# Antibody mutations against a Synergistota protein

An arginine projects from a helix, flanked by leucines, a glutamate and a lysine, on the putative Se/S carrier protein-like domain-containing protein from Synergistota. The binder facing it is an antibody Fv. All structures and outcomes here come from computation, not from experiment.

Target: MECIATFETTHMALLFERTMRKNGLNVKIVPVPRSLSSSCGLACRYPCEEEERVRSMVQEGQIDVSGYHRL

Starting design: VH: QVQLVQSGAEVKKPGASVKVSCKAFGYTFTRYDMHWVRQAPGQGLEWVGWINPRNGRTNYAQKFQGRVTMTRDTSISTAYMELSRLRSDDTAVYYCARDNSYRMMFDIWGQGTMVTVSS VL: DIQMTQSPSSVSASVGDRVTIACRASESIFLVLNWYQQRPGKAPQLLIYAASKLQSGVPSRFSGSGSGTDFTLTINSLQPEDFATYYCQQDKRTRVTFGGGTKLEIK

HC and LC mark residues of the binder's heavy and light chains, numbered sequentially along each chain. Each step mutates the incumbent, the best design so far, and is compared with it.

## Step 1

Are HC D99->A and LC R93->H tolerated without loss of affinity?

Prediction: No, affinity is lost, and the starting design stays. HC D99, in CDR-H3, forms salt bridges with target R18 and K22, while LC R93, in CDR-L3, pairs with target E17 near R21. The variant cannot be placed reliably, possibly because those charge pairs are gone.

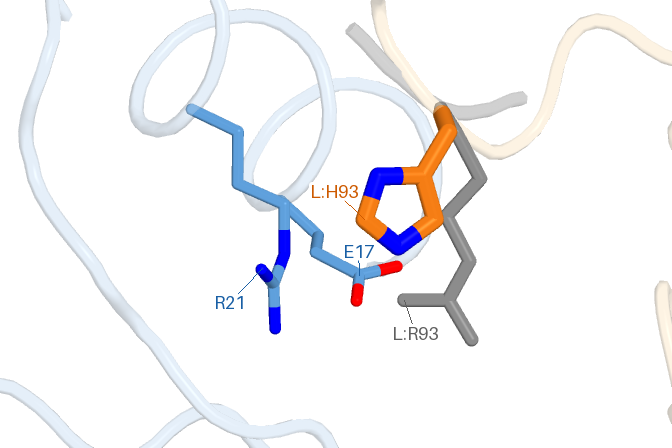
LC R93->H overlaid on the earlier pose near target E17 and R21, with the old side chain gray, the new orange and the target blue. Here and below, any dashes link polar atoms that lie close in one sampled model; the text counts only contacts that most of the models share.

## Step 2

Would HC N52->S and HC S101->M leave the antibody binding any differently?

Prediction: Yes, more strongly, and both carry forward. HC 52 loses a faint contact with target N23, and the longer methionine brushes target K22 as well as L15 and R18. Elsewhere, LC V32 settles against target L14, and HC Y102 stops packing against target H11. These small shifts do not clearly explain the gain.

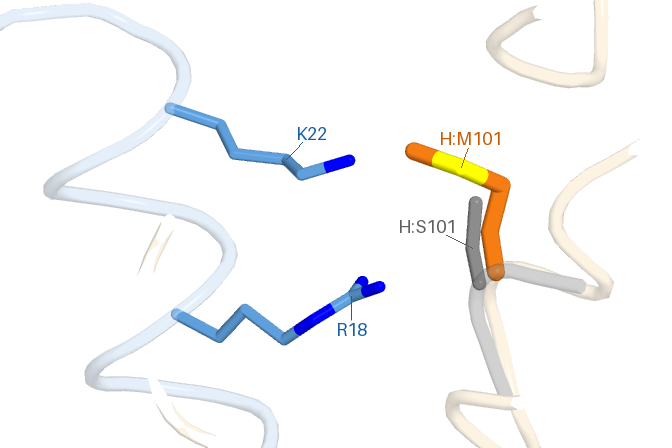
HC S101->M beside target R18 and K22.

## Step 3

Can HC R57->H with HC Y102->N be regarded as beneficial?

Prediction: No, the pair is detrimental and is dropped. HC 57 loses its hydrogen bond to the target K22 backbone and its contact with N23. HC N102 keeps the backbone hydrogen bond to target H11 but lacks the ring that covers M12 and L15. Either loss could matter.

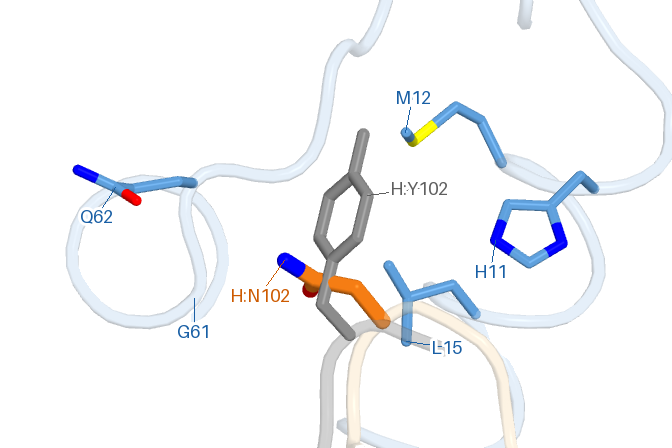
HC Y102->N among target H11, M12, L15, G61 and Q62.

## Step 4

Does LC D91->P hurt binding?

Prediction: Yes, badly, so the incumbent stands. This CDR-L3 aspartate holds target R18 through a salt bridge and a backbone hydrogen bond. Proline removes the charge and restricts the backbone, and in this background no dependable complex emerges.

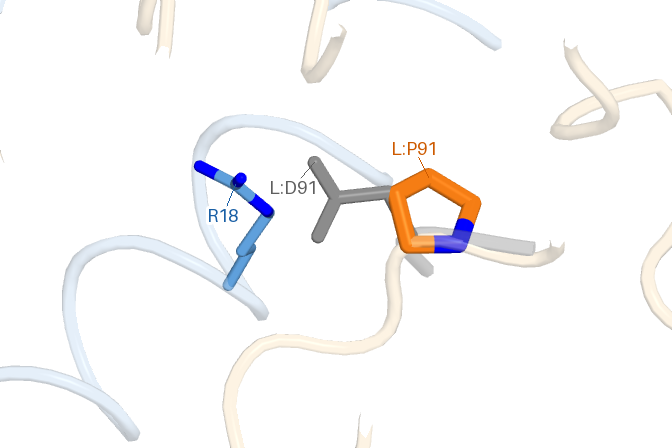
LC D91->P overlaid on the earlier pose beside target R18.

## Step 5

Before HC W50->P and LC R93->Y go on the order sheet, do they hurt binding?

Prediction: Yes, binding suffers greatly, and neither is kept. HC W50, in CDR-H2, lies against target K22, whereas LC R93 now only grazes target R18. The variant's placement is uncertain, but the lost tryptophan seems the likelier cause.

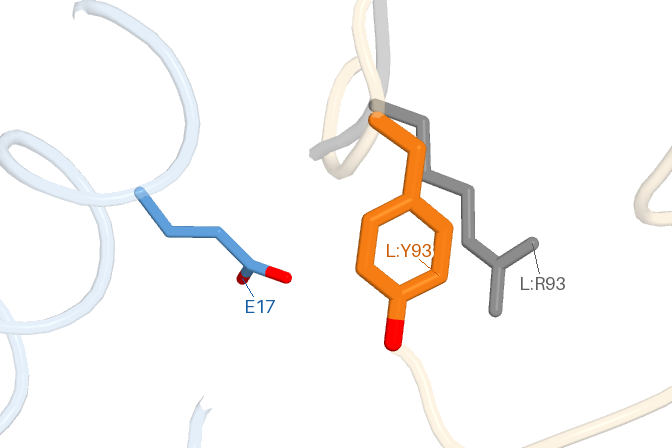
LC R93->Y overlaid on the earlier pose near target E17.

## Step 6

Is HC Y102->R expected to enhance or reduce affinity?

Prediction: It should enhance it, and it joins the incumbent. Arginine gives up tyrosine's packing against target M12 and L15 but keeps the backbone bond to H11. It adds a salt bridge to target D64 and a hydrogen bond to the Q62 backbone, and these loop contacts probably explain the gain. Meanwhile, HC R54 trades its bridge with target E60 for a hydrogen bond to N23.

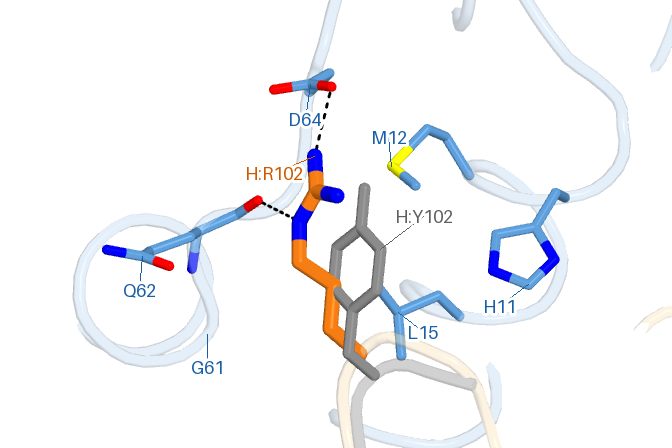
HC Y102->R among target H11, M12, L15, G61, Q62 and D64.

## Step 7

Are LC D91->P and LC R93->S tolerated without loss of affinity?

Prediction: Yes, affinity even improves, and both carry forward. Proline loses the salt bridge to target R18 but keeps the backbone bond, while serine removes a positive charge near target R21. HC R54 regains target E60, and HC R102 now rests against target M12.

Why does proline fare differently than in step 4? Perhaps the aspartate becomes dispensable once nearby LC R93 is gone, although HC R102 is also new since then.

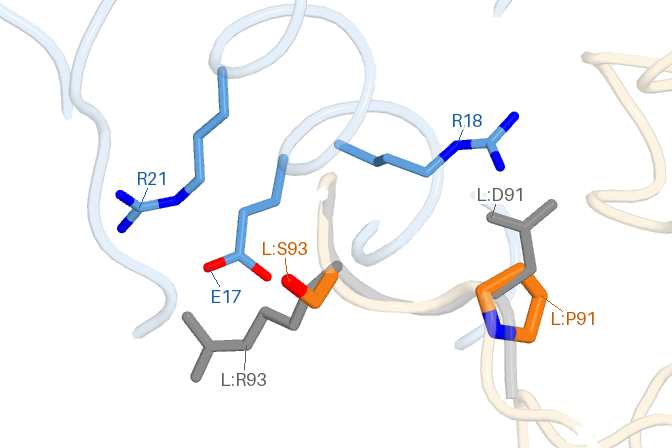
LC D91->P and LC R93->S near target E17, R18 and R21.

## Step 8

Would HC D33->Y and HC R54->Q leave the antibody binding any differently?

Prediction: Yes, far more weakly, and the incumbent holds. HC D33, in CDR-H1, pairs with target K22, and HC R54 with target E60. Neutral replacements can form neither salt bridge, which may be why no convincing binding mode appears.

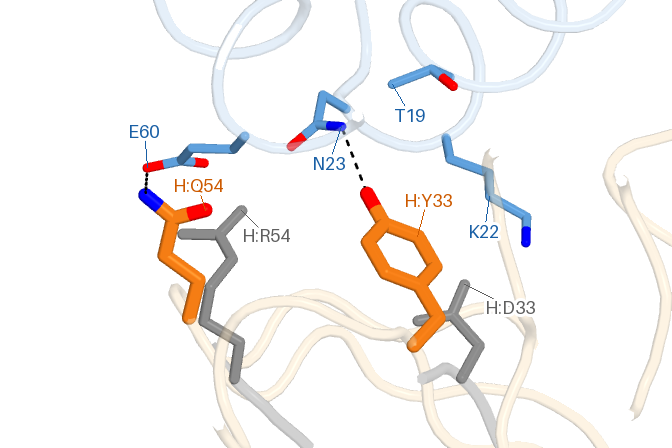
HC D33->Y and HC R54->Q with target T19, K22, N23 and E60.

## Step 9

Can LC P91->Y be regarded as beneficial?

Prediction: No, it is detrimental, and proline stays. Tyrosine lies against target R18 and hydrogen-bonds to it and K22, but the backbone bond to R18 disappears. Elsewhere, HC R102 exchanges target M12 for the G61 backbone. The interface looks richer, so contacts alone do not explain the decline.

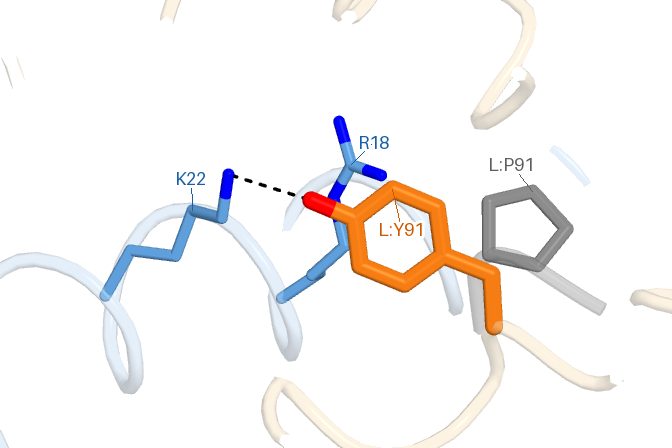
LC P91->Y beside target R18 and K22.

## Step 10

Does HC D99->T hurt binding?

Prediction: Yes, severely, and aspartate is retained. Threonine is similar in size but cannot form salt bridges with target R18 and K22, and the modelled complex becomes unreliable. This lone mutation supports the suspicion from step 1 that the charge matters.

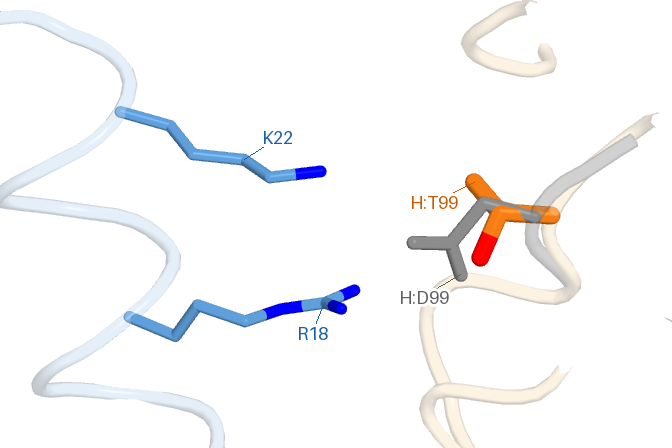
HC D99->T overlaid on the earlier pose beside target R18 and K22.

## Step 11

Before I order HC M104->E with LC K92->Y, does the pair hurt binding?

Prediction: Yes, binding suffers heavily, and both are rejected. HC M104 nestles among target H11, L14, L15 and R18, while LC K92 pairs with target E17. With no trustworthy structure, burying a charge beside leucines and losing a salt bridge are both plausible causes.

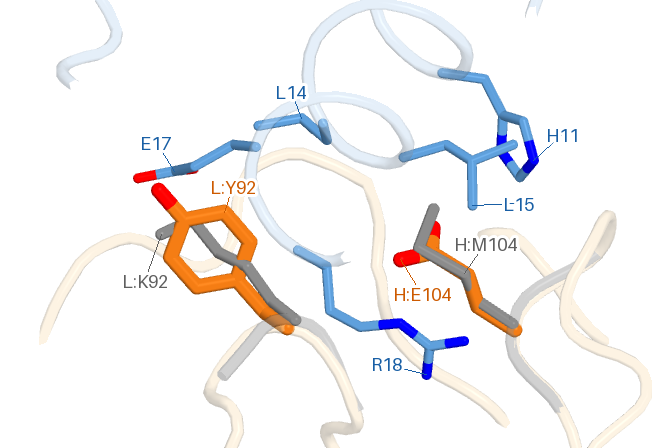
HC M104->E and LC K92->Y overlaid on the earlier pose among target H11, L14, L15, E17 and R18.

## Step 12

Are HC W50->A and HC M104->D expected to enhance or reduce affinity?

Prediction: They should reduce it sharply, and neither is kept. Alanine is too small to cover target K22 as tryptophan does, and aspartate seems ill suited to methionine's place on target L14 and L15. The variant finds no clear fit, and the two effects cannot be separated.

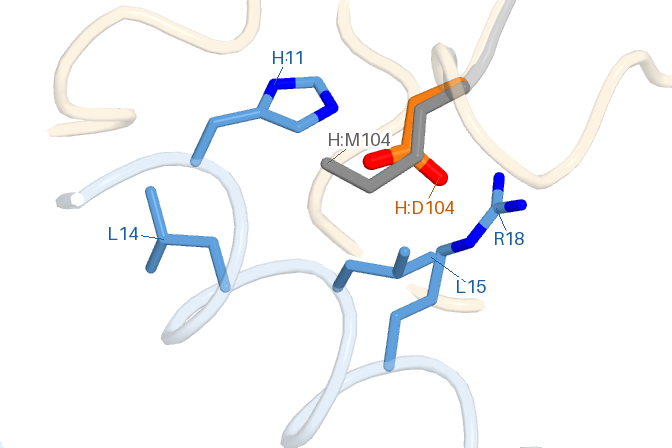
HC M104->D overlaid on the earlier pose among target H11, L14, L15 and R18.

## Step 13

Are LC V32->D and LC T94->E tolerated without loss of affinity?

Prediction: No, much affinity is lost, and the incumbent remains. LC V32 touches target L14, and LC T94 lies against target R21 and K22. The new arrangement is unresolved, but disrupted packing may outweigh any attraction to those basic residues.

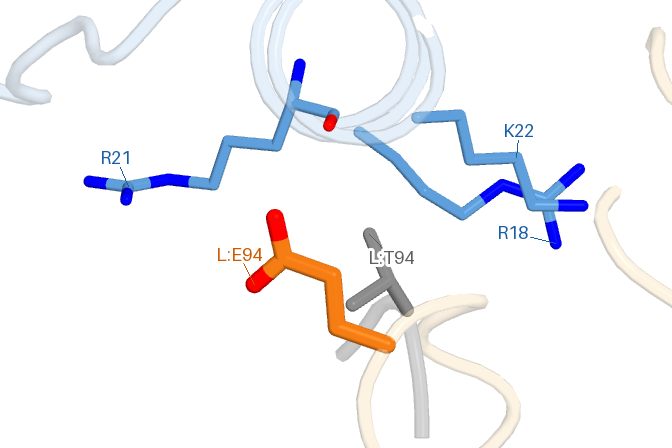
LC T94->E overlaid on the earlier pose near target R18, R21 and K22.

## Step 14

Would LC F30->Y leave the antibody binding any differently?

Prediction: No, essentially no differently, so phenylalanine stays. Either ring at this CDR-L1 position covers target L14 and L42. Tyrosine also reaches target T10, without evident benefit.

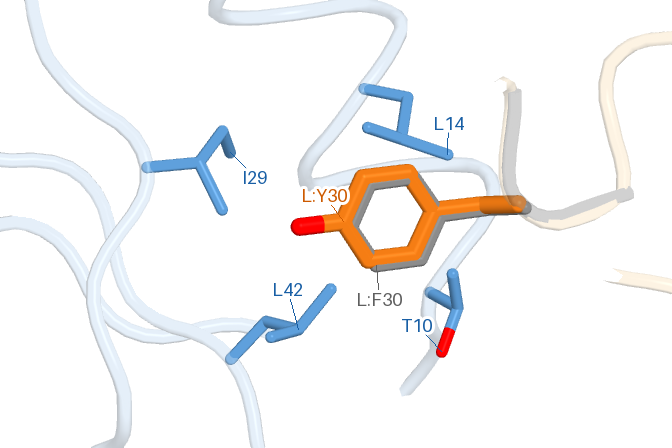
LC F30->Y among target T10, L14, I29 and L42.

## Step 15

Can HC W50->R be regarded as beneficial?

Prediction: No, it is highly detrimental and is discarded. Tryptophan offers target K22 a broad aromatic surface, a good partner for lysine. Arginine would likely repel that lysine instead, though the variant yields no firm structure to inspect.

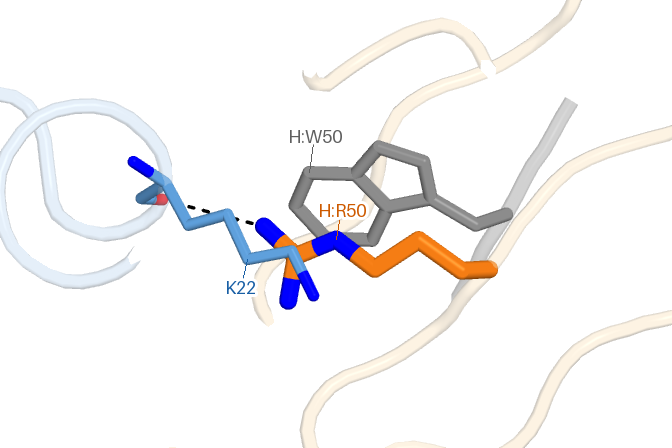
HC W50->R overlaid on the earlier pose beside target K22.

## Step 16

Does LC S93->Q hurt binding?

Prediction: No, binding is essentially unchanged, and serine stays. Both neutral, polar side chains merely skim target R18, which suggests some freedom here.

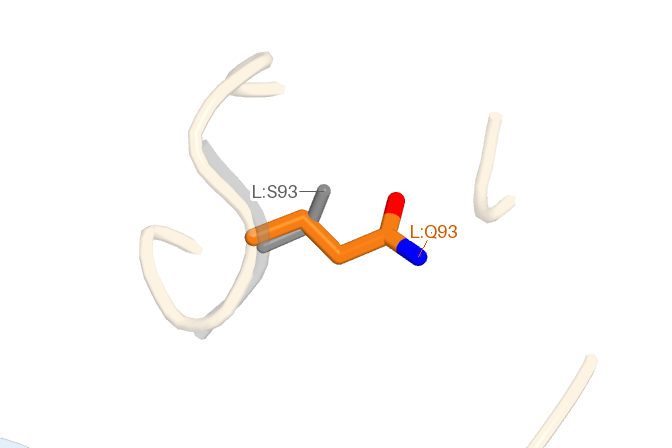
LC S93->Q, with no target residue near enough to draw.

## Step 17

Before LC F30->V and LC P91->Y go on the order sheet, do they hurt binding?

Prediction: Yes, binding suffers greatly, and both are dropped. Valine keeps target L14 but loses L42, and tyrosine again forfeits the backbone bond to target R18. HC R102 and HC M104 also lose packing against target M12 and H11, respectively. Since LC P91->Y alone costs less in step 9, removing the LC F30 ring probably adds to the damage.

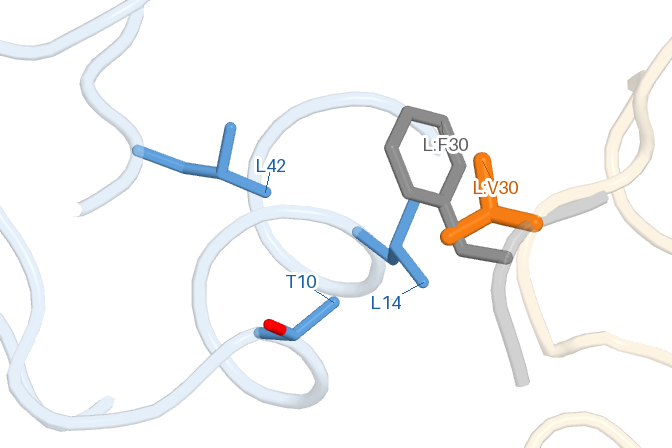
LC F30->V near target T10, L14 and L42.

## What does this target want from a binder?

The best design is that of step 7, predicted to bind far better than the start. It carries HC N52->S, HC S101->M, HC Y102->R, LC D91->P and LC R93->S.

Final design: VH: QVQLVQSGAEVKKPGASVKVSCKAFGYTFTRYDMHWVRQAPGQGLEWVGWISPRNGRTNYAQKFQGRVTMTRDTSISTAYMELSRLRSDDTAVYYCARDNMRRMMFDIWGQGTMVTVSS VL: DIQMTQSPSSVSASVGDRVTIACRASESIFLVLNWYQQRPGKAPQLLIYAASKLQSGVPSRFSGSGSGTDFTLTINSLQPEDFATYYCQQPKSTRVTFGGGTKLEIK

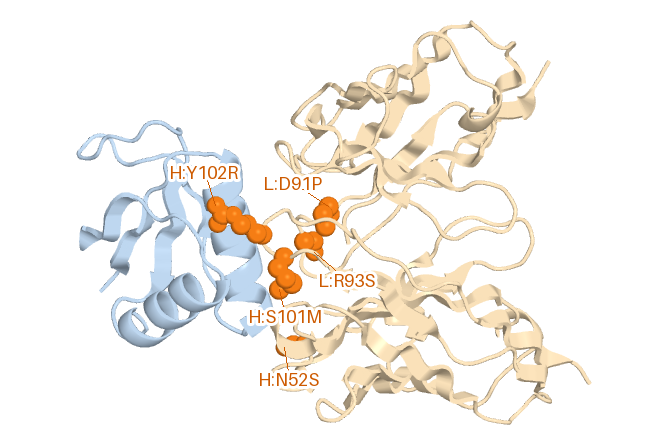
The final complex, with the target pale blue, the binder pale orange and side chains that differ from the start as orange spheres.

The predictions favor acids placed precisely against the target's basic helical residues: HC D99 at target R18 and K22, and probably HC D33 at K22, with aromatic HC W50 alongside. They also favor positive partners for the target's acids. The clearest is HC R102 at target D64, since HC R54 at target E60 and LC K92 at target E17 are tested only in double mutants.

The target's patch of L14, L15 and L42 appears to prefer nonpolar cover from HC M104, LC V32 and an aromatic ring at LC 30. A neutral, polar residue suits LC 93, and proline at LC 91 is favored only in designs that have both such a residue and HC R102.

The predictions argue against acids facing the leucines, a positive or small residue at HC 50, a neutral one at HC 99, and tyrosine at LC 91, despite the extra contacts it makes.